The surface this binder covers is a patch of helices and connecting loops, part hydrophobic and part charged, on a helix-turn-helix protein from Gammaproteobacteria. The binder is an antibody Fv, with residues numbered sequentially along each chain. All structures and outcomes here come from computation, not experiment.

Target: MEGKHNSAQGDFAAQLTERFGLLLTQKQLAELLGRSTGGLRYSLCSPSDARTRALKACGCRIGRRVYYPAIEVARIISVADDE

Starting design: VH: QITLKESGPTLVKPTQTLTLTCTFSGFSLKKDSLQVSWIRQPPGKALEWLASIEWDDEELNNPSLKSRLTVTKDTSKNQVVLTMTNMDPVDTATYYCARPRGYYSIIQKPKVWGQGTLVTVSS VL: DIQMTQSPSSLSTSVGDRVTITCRASQGDPQVLAWYQQKPGKAPKLLIYAFSLRQSGVASRFSGSGSGTDFTFTISSLQPEDVATYFCQQLYNDLYTFGQGTKLEIK

Modelled complex:
């Protein structure tokens, strides 16, 4: 499993970085995840699984806003979710 | 084994209001933070997203249809209900409900779909 | 308005061939892109989401790529069970928009 994902995760991280830059806003993250901004905020306030906790933990506060590094987002969401 | 089933009338006259129900099995809406979406497909045409509803009853609606759509949840019956007013023959389509796979998921993609129900609007 | 223009509208090719289908966003850069397979009388099946992530249980011959407003879906080696209509879907400013579809047939 680990060996299969190395290049695919790198490709996905590069795609997200090209699309969004190095940091995603919360709105961009919500859109990537297919969520409304309110729905994403709710999930991040009360995380119910490891993936959601990882997304919350990778958030960086810059001024008044929280941003999400594209590389970390790619790593976290590229894990299969039917586990 | 999450399954969805659309139910409601298959024939509606122009100007009438359509009410469709999506009934869920294999999980509880009370415990689920996931988005549920209504999507339709006119015969031979592209899919069209209608509306989605979040756990907190916040709606996202297709702007072109917003004035005609209402989506509600009834957690006691494990159901999501679509109401669409002022039906017209161009609204003839197969109507689907859909949601993400998994009990709790941060990624809200319509992975699990109902079988669809054809609604014909004619005089 | 925001639309997805998909090409070709139909495609007939041989088992084992590489299949390429494209979608173009008409306005704005899509924030997310997905690809679906739909067989007659059935609900759509999600194959690719978040531009290039393969959904669990989807064969590795299916892939998605693209940049800007141009996106490509590829079947690396067509199999008989891949006969279906394929279409893209974007999310932009809280609006989901679907392509018109590509009907794929085997010669």
């Amino acid at each position: 499993m680990e060996g299969k994902h190395n290049s695919a995760q790198g490709d996905f991280a590069a795609q997200l970085t090209e699309r969004f830059g190095l940091l995603l806003t919360q709105k961009q993250l919500a859109e990537l995840l297919g969520r409304s901004t309110g729905g994403l905020r709710y999930s991040l306030c009360s995380p119910s699984d490891a993936r959601t906790r990882a997304l919350k933990a990778c958030g960086c506060r810059i001024g008044r806003r929280v941003y999400y590094p594209a590389i970390e987002v790619a790593r976290i969401i590229s894990v299969a979710d039917d586990e | 084994q999450i399954t969805l089933k659309e139910s409601g009338p298959t024939l509606v006259k122009p100007t009438q209001t359509l009410t469709l129900t999506c009934t869920f099995s294999g999980f509880s809406l009370k415990k689920d933070s996931l988005q549920v979406s209504w999507i339709r497909q006119p015969p031979g045409k592209a899919l069209e997203w209608l509306a989605s509803i979040e756990w907190d009853d916040e709606e996202l609606n297709n702007p072109s249809l917003k004035s005609r759509l209402t989506v509600t949840k009834d957690t006691s019956k494990n159901q999501v209900v679509l109401t669409m007013t002022n039906m017209d023959p161009v609204d003839t389509a197969t109507y689907y409900c859909a949601r993400p796979r998994g009990y709790y998921s941060i990624i809200q993609k319509p992975k699990v779909w109902g079988q669809g129900t054809l609604v014909t609007v004619s005089s | 308005d925001i639309q997805m223009t998909q090409s070709p509208s139909s495609l007939s090719t041989s088992v084992g061939d590489r299949v390429t289908i494209t979608c173009r966003a008409s306005q704005g850069d899509p924030q997310v892109l997905a690809w679906y397979q739909q067989k007659p009388g059935k609900a759509p099946k999600l194959l690719i989401y978040a531009f290039s992530l393969r959904q669990s249980g989807v064969a590795s011959r299916f892939s998605g790529s693209g940049s800007g407003t141009d996106f490509t879906f590829t079947i690396s080696s067509l199999q008989p069970e891949d006969v279906a209509t394929y279409f893209c879907q974007q999310l932009y400013n809280d609006l989901y928009t679907f392509g018109q579809g590509t009907k794929l047939e085997i010669k």

Q: Is alanine in place of heavy-chain Ile107 predicted to give a firmer hold on the target than the starting design has?

A: No, the predicted hold is looser. The isoleucine, in CDR-H3, rests against target Leu33 and Ile77. The variant cannot be placed with confidence, but alanine is probably too short to reach this hydrophobic pair.

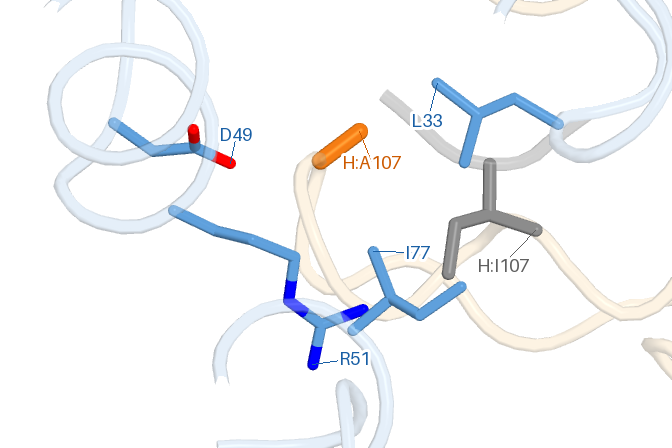
Alanine (orange) in place of heavy-chain Ile107 (gray), overlaid on the earlier pose, with target Leu33 and Ile77 in blue. The close-ups each come from a single predicted structure, whose polar contacts are dashed; some don't hold up in repeat predictions, and the text doesn't count them.

Q: Is serine in place of light-chain Asn93 an upgrade?

A: No, more of a predicted sidegrade. Neither side chain holds a steady target contact from this CDR-L3 position, so the starting design stays.

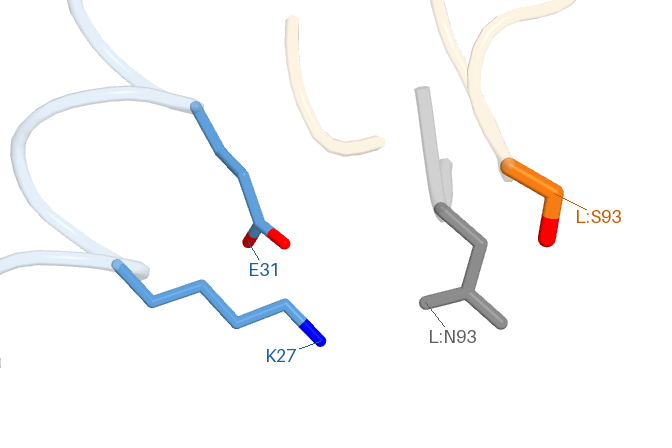
Serine in place of light-chain Asn93, with target Lys27 and Glu31.

Q: How would you describe the predicted impact on binding of tryptophan in place of heavy-chain Lys109?

A: Strongly positive, as modelled. The CDR-H3 lysine has no lasting contact, whereas tryptophan hydrogen-bonds to the backbone of target Leu32 and lies against Leu33 and Gly34. Its broad ring and hydrogen-bond donor seem well suited to this helix end. Among other shifts, heavy-chain Arg101 gains a salt bridge to target Asp81. This becomes the best design so far.

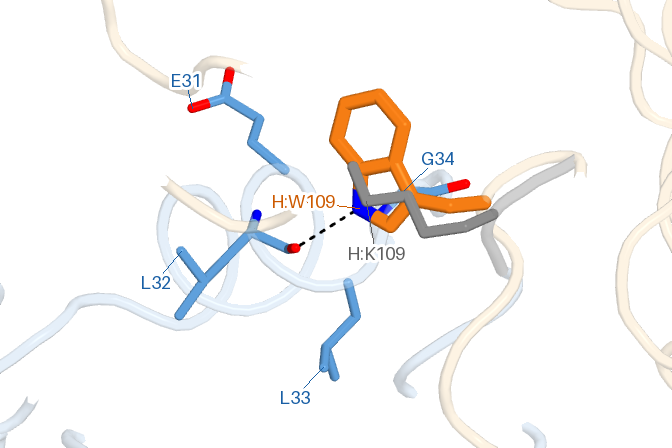
Tryptophan in place of heavy-chain Lys109, with target Leu32, Leu33 and Gly34.

Q: Would modelled binding differ with isoleucine in place of heavy-chain Leu60, tyrosine in place of light-chain Ser52 and phenylalanine in place of light-chain Asp94?

A: Yes, it is predicted to be far weaker. Isoleucine only grazes target Ser36, which leucine rests against. Tyrosine meets target Phe12 and Gln15 but loses serine's hydrogen bond to the latter. Phenylalanine adds packing and a backbone hydrogen bond, yet gives up a salt bridge to target Lys27. The lost polar pairings may matter, though no single mutation can be blamed.

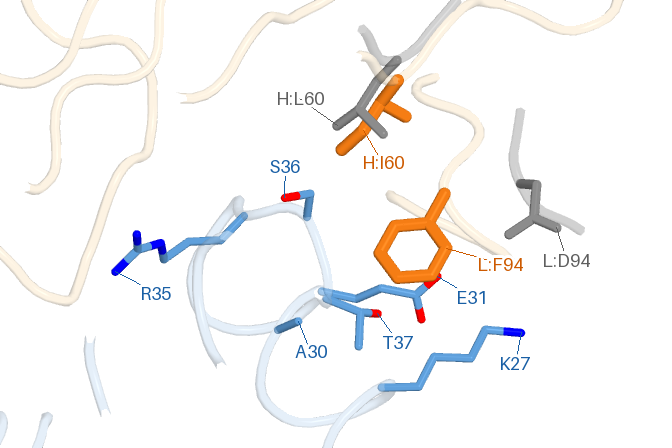
Phenylalanine in place of light-chain Asp94 and isoleucine in place of heavy-chain Leu60, with target Lys27, Glu31 and Ser36.

Q: Is the variant with glycine in place of light-chain Ser56 expected to be a weaker or stronger partner?

A: Apparently neither, in the prediction. This CDR-L2 serine has no steady contact, and glycine merely brushes target Glu83. Heavy-chain Arg101 trades its salt bridge with target Asp81 for a hydrogen bond to the Glu83 backbone. Serine stays.

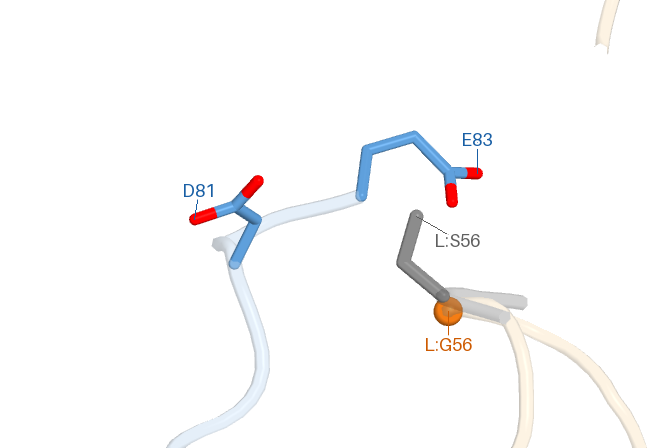
Glycine in place of light-chain Ser56, with target Asp81 and Glu83.

Q: How does predicted affinity change with leucine in place of heavy-chain Glu54?

A: Predicted affinity falls sharply. The CDR-H2 glutamate hydrogen-bonds to both the side chain and backbone of target Ser36. Leucine's side chain can do neither, a likely cause, although the variant's pose is uncertain.

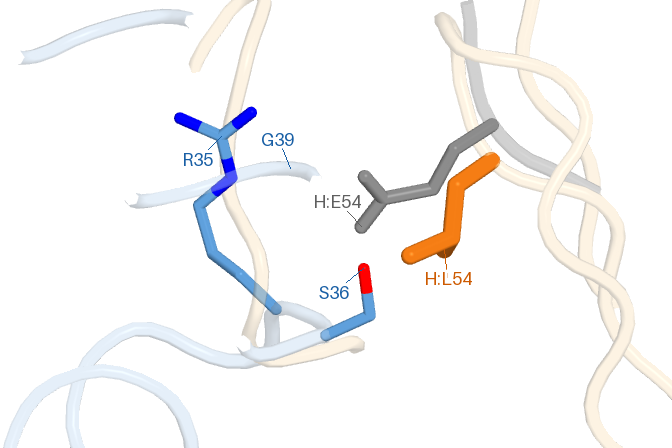
Leucine in place of heavy-chain Glu54, overlaid on the earlier pose, with target Arg35 and Ser36.

Q: I'm curious: is the target predicted to be held more firmly with serine in place of heavy-chain Arg101, arginine in place of light-chain Tyr49 and glycine in place of light-chain Asp94?

A: No, far less firmly, as computed. Arg101 forms salt bridges with target Asp81 and Glu83, Asp94 pairs with target Lys27, and the framework tyrosine skims target Ile77. No reliable pose emerges. Losing the charge pairs plausibly hurts, but the three effects cannot be separated.

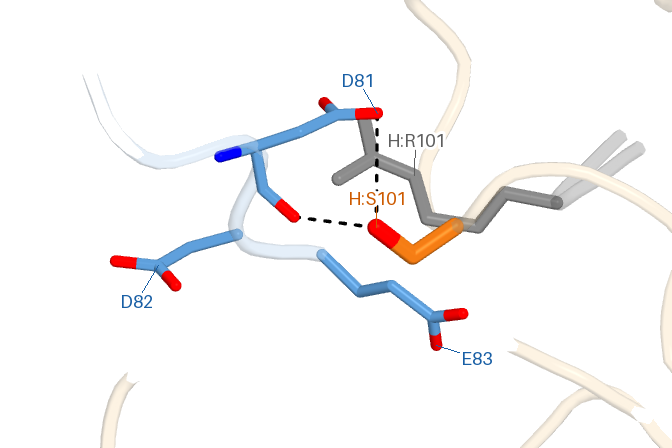
Serine in place of heavy-chain Arg101, with target Asp81 and Glu83.

Q: Is tyrosine in place of light-chain Ala50 an upgrade?

A: No, a large predicted downgrade. This CDR-L2 alanine sits against target Leu32, perhaps with no room for a ring. The new contacts are too uncertain to confirm that.

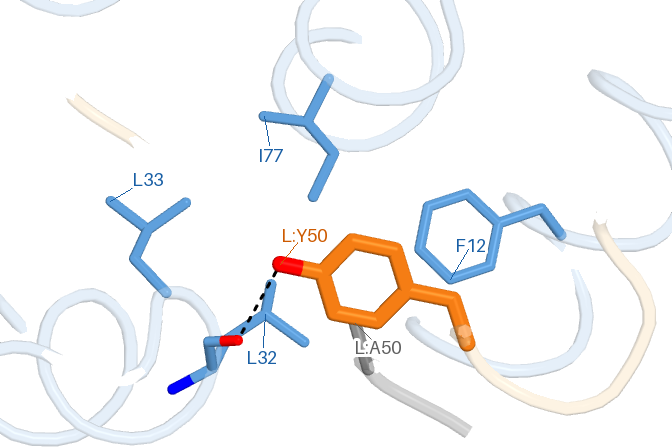
Tyrosine in place of light-chain Ala50, with target Phe12 and Leu32.

Q: What impact does phenylalanine in place of heavy-chain Gln108 have on computed binding?

A: A negative one, by prediction. Both residues share a backbone-to-backbone hydrogen bond with target Leu33 and lie against Arg35. The ring adds contact with target Gly34, but heavy-chain Ile106 loses its backbone hydrogen bond to target Arg35, suggesting that the bulk disturbs CDR-H3.

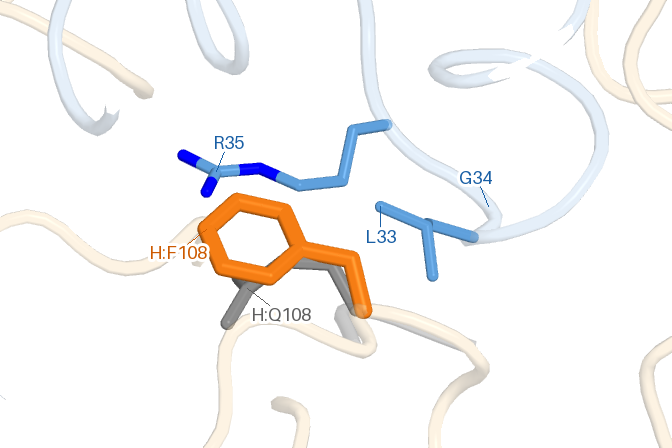
Phenylalanine in place of heavy-chain Gln108, with target Leu33, Gly34 and Arg35.

Q: Would glutamate in place of heavy-chain Ile106 be expected to make the antibody bind any differently?

A: Yes, more weakly, as modelled. Isoleucine nestles among target Leu40, Arg51, Thr52 and Leu55. Glutamate gains a salt bridge to Arg51, but loses Leu40, Thr52 and the backbone bond to Arg35, and approaches the target's negative Asp49. One charge pair apparently cannot repay those costs.

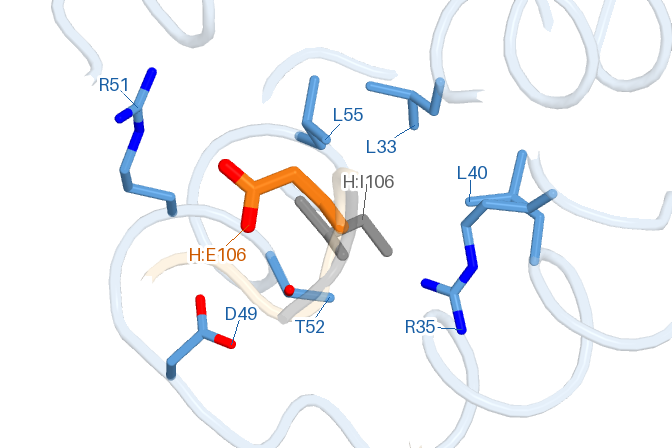
Glutamate in place of heavy-chain Ile106, with target Leu40, Asp49, Arg51 and Leu55.

Q: Is arginine in place of heavy-chain Tyr103 expected to make a weaker or stronger partner?

A: Stronger, the prediction suggests. Neither residue touches the target steadily from this CDR-H3 position, so the contacts do not explain the gain. The arginine joins Trp109 in the best design so far.

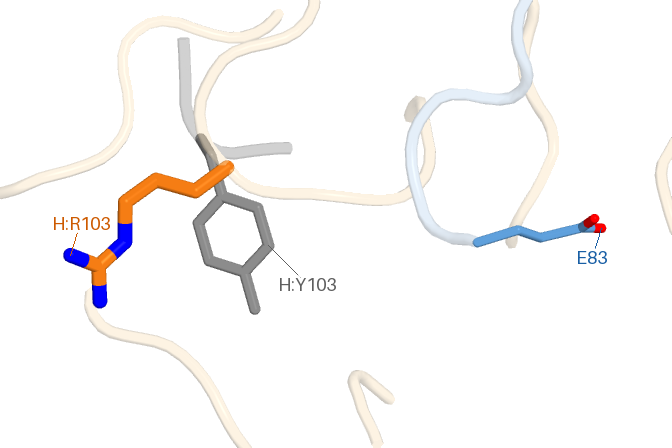
Arginine in place of heavy-chain Tyr103, with target Glu83.

Q: What happens to predicted affinity with lysine in place of light-chain Leu53?

A: Predicted affinity drops steeply. The CDR-L2 leucine lies against target Phe12, Ile77 and Ser78. The variant has no dependable pose, but a charge probably suits this largely hydrophobic patch poorly.

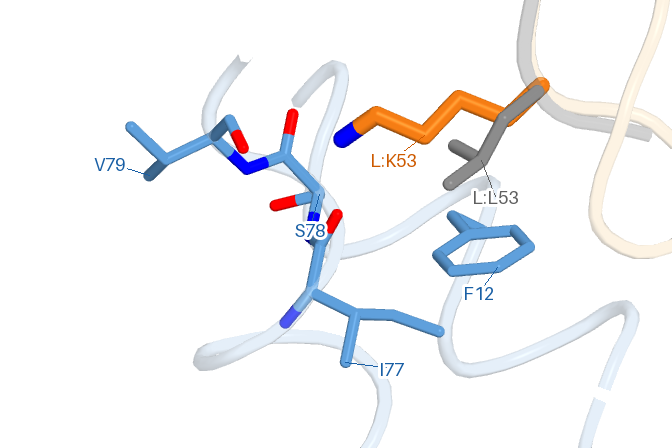
Lysine in place of light-chain Leu53, overlaid on the earlier pose, with target Phe12, Ile77 and Ser78.

Q: Is the predicted hold on the target firmer with serine in place of heavy-chain Glu54, lysine in place of light-chain Ala50 and phenylalanine in place of light-chain Asn93?

A: No, it is predicted to be far looser. Glu54 hydrogen-bonds to target Ser36, Ala50 meets target Leu32, and Asn93 now hydrogen-bonds to target Lys27 and Glu31. The new arrangement is unclear, as is each mutation's share, though the result echoes the single mutations at Glu54 and Ala50.

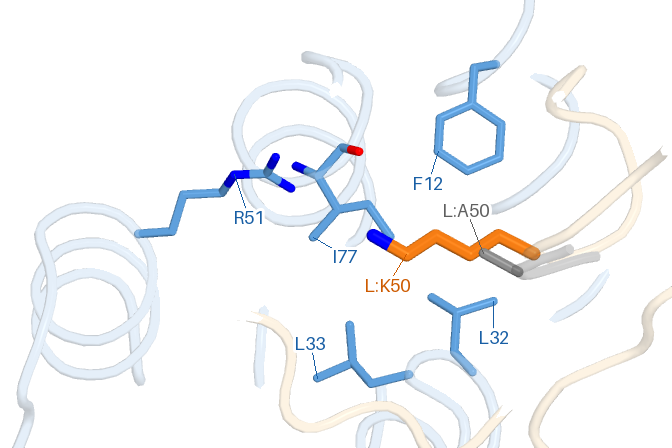
Lysine in place of light-chain Ala50, overlaid on the earlier pose, with target Phe12 and Leu32.

Q: Is it an upgrade to put leucine in place of heavy-chain Trp55, serine in place of heavy-chain Trp109 and asparagine in place of light-chain Ser52?

A: No, a steep computed downgrade, with no trustworthy pose. Trp55 leans on target Tyr42, Trp109 covers target Leu33 and Gly34, and Ser52 hydrogen-bonds to target Gln15. Losing Trp109 probably contributes, given its earlier effect alone.

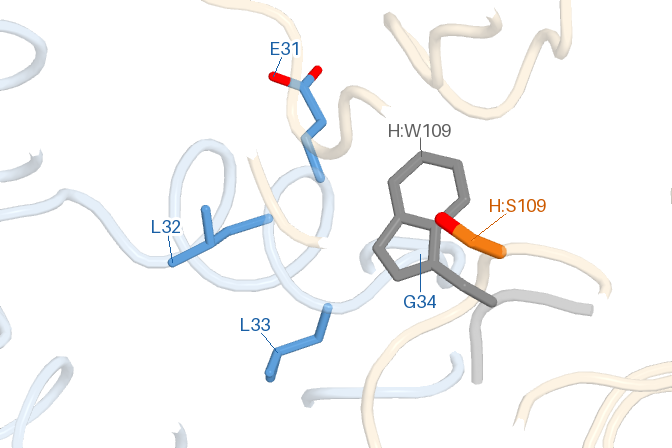
Serine in place of heavy-chain Trp109, overlaid on the earlier pose, with target Leu32, Leu33 and Gly34.

Q: How would you describe the impact of proline in place of heavy-chain Ile106?

A: Negative, as modelled. Proline keeps the backbone bond to target Arg35 and still touches Arg51 and Leu55, but misses Leu40 and Thr52. As with glutamate, the pocket seems incompletely filled.

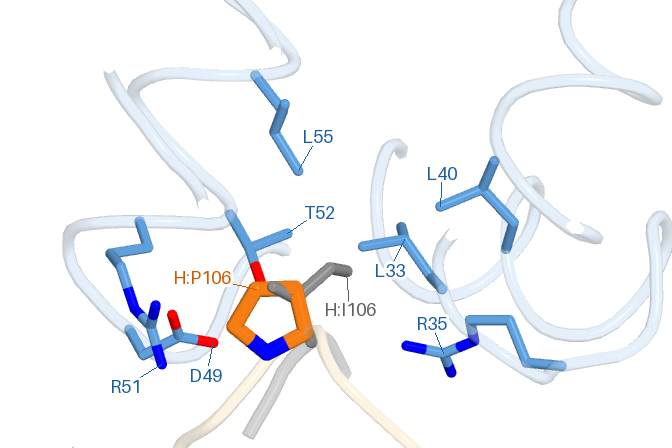
Proline in place of heavy-chain Ile106, with target Leu40, Thr52 and Leu55.

Q: Would modelled binding differ with tyrosine in place of heavy-chain Leu60, tyrosine in place of light-chain Leu33 and histidine in place of light-chain Tyr96?

A: Yes, it is predicted to be stronger. In CDR-H2, Tyr60 settles against target Ser36, which leucine by now only grazes. In CDR-L1, Tyr33 keeps the contacts with target Glu31 and Leu32. In CDR-L3, His96 gives up a hydrogen bond to the backbone of target Gly34, while heavy-chain Gln35 gains one. The credit cannot be divided, and all three mutations carry forward.

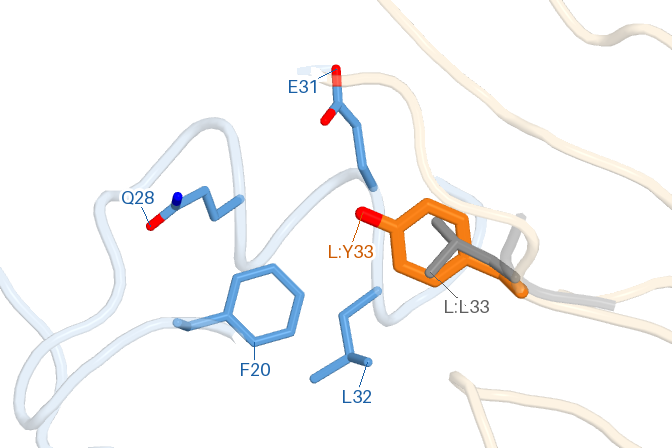
Tyrosine in place of light-chain Leu33, with target Glu31 and Leu32.

Q: Is the antibody expected to be a weaker or stronger partner with tyrosine in place of heavy-chain Ile106, tyrosine in place of light-chain Leu53 and lysine in place of light-chain Tyr92?

A: Much weaker, the prediction indicates. Tyr106 touches target Arg51 but loses Arg35, Leu40, Thr52 and Leu55. Tyr53 hydrogen-bonds to the backbone of target Ser78 but leaves Phe12 and Ile77. Lys92 brings a positive charge near target Lys27. Any of these could contribute.

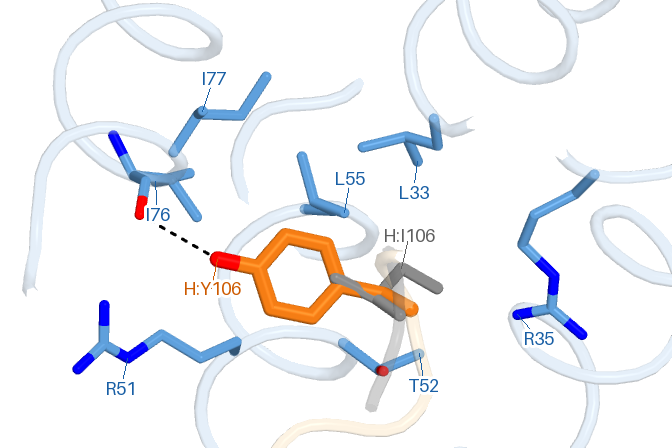
Tyrosine in place of heavy-chain Ile106, with target Arg51, Thr52 and Leu55.

The best design overall carries heavy-chain Tyr60, Arg103 and Trp109 with light-chain Tyr33 and His96. It is predicted to bind far better than the start, and its interface is modelled with confidence.

Final design: VH: QITLKESGPTLVKPTQTLTLTCTFSGFSLKKDSLQVSWIRQPPGKALEWLASIEWDDEEYNNPSLKSRLTVTKDTSKNQVVLTMTNMDPVDTATYYCARPRGRYSIIQWPKVWGQGTLVTVSS VL: DIQMTQSPSSLSTSVGDRVTITCRASQGDPQVYAWYQQKPGKAPKLLIYAFSLRQSGVASRFSGSGSGTDFTFTISSLQPEDVATYFCQQLYNDLHTFGQGTKLEIK

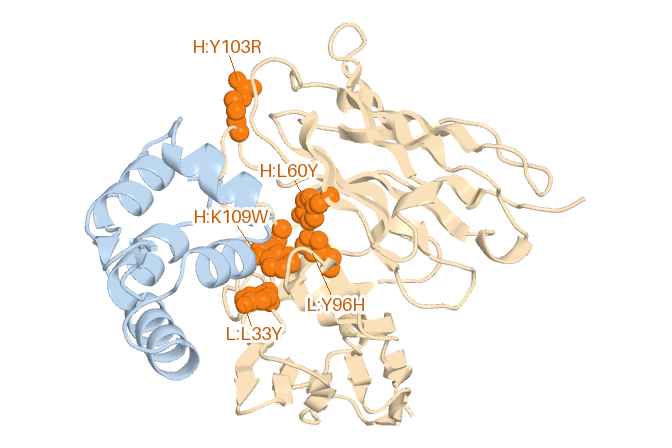
The final complex, with the target pale blue, the binder pale orange and the side chains that differ from the start as orange spheres.

Against this target, the predictions favor a CDR-H3 with well-fitted hydrophobic side chains: isoleucine at heavy-chain 106 for target Leu40, Thr52 and Leu55, another at 107 for target Ile77, and tryptophan at 109 over target Leu32 to Gly34. In the same loop they prefer glutamine to phenylalanine at 108 and, for unclear reasons, arginine to tyrosine at 103. On the light chain they favor a small residue at 50 and leucine at 53.

Around this core, they favor heavy-chain Glu54 as a hydrogen-bond partner for target Ser36. Support for heavy-chain Trp55, Tyr60 and Arg101 and light-chain Tyr33, Ser52, Asp94 and His96 comes only from combined mutations. The predictions discourage shrinking or charging the hydrophobic anchors, crowding light-chain position 50, and trading a hydrogen bond for bulk alone.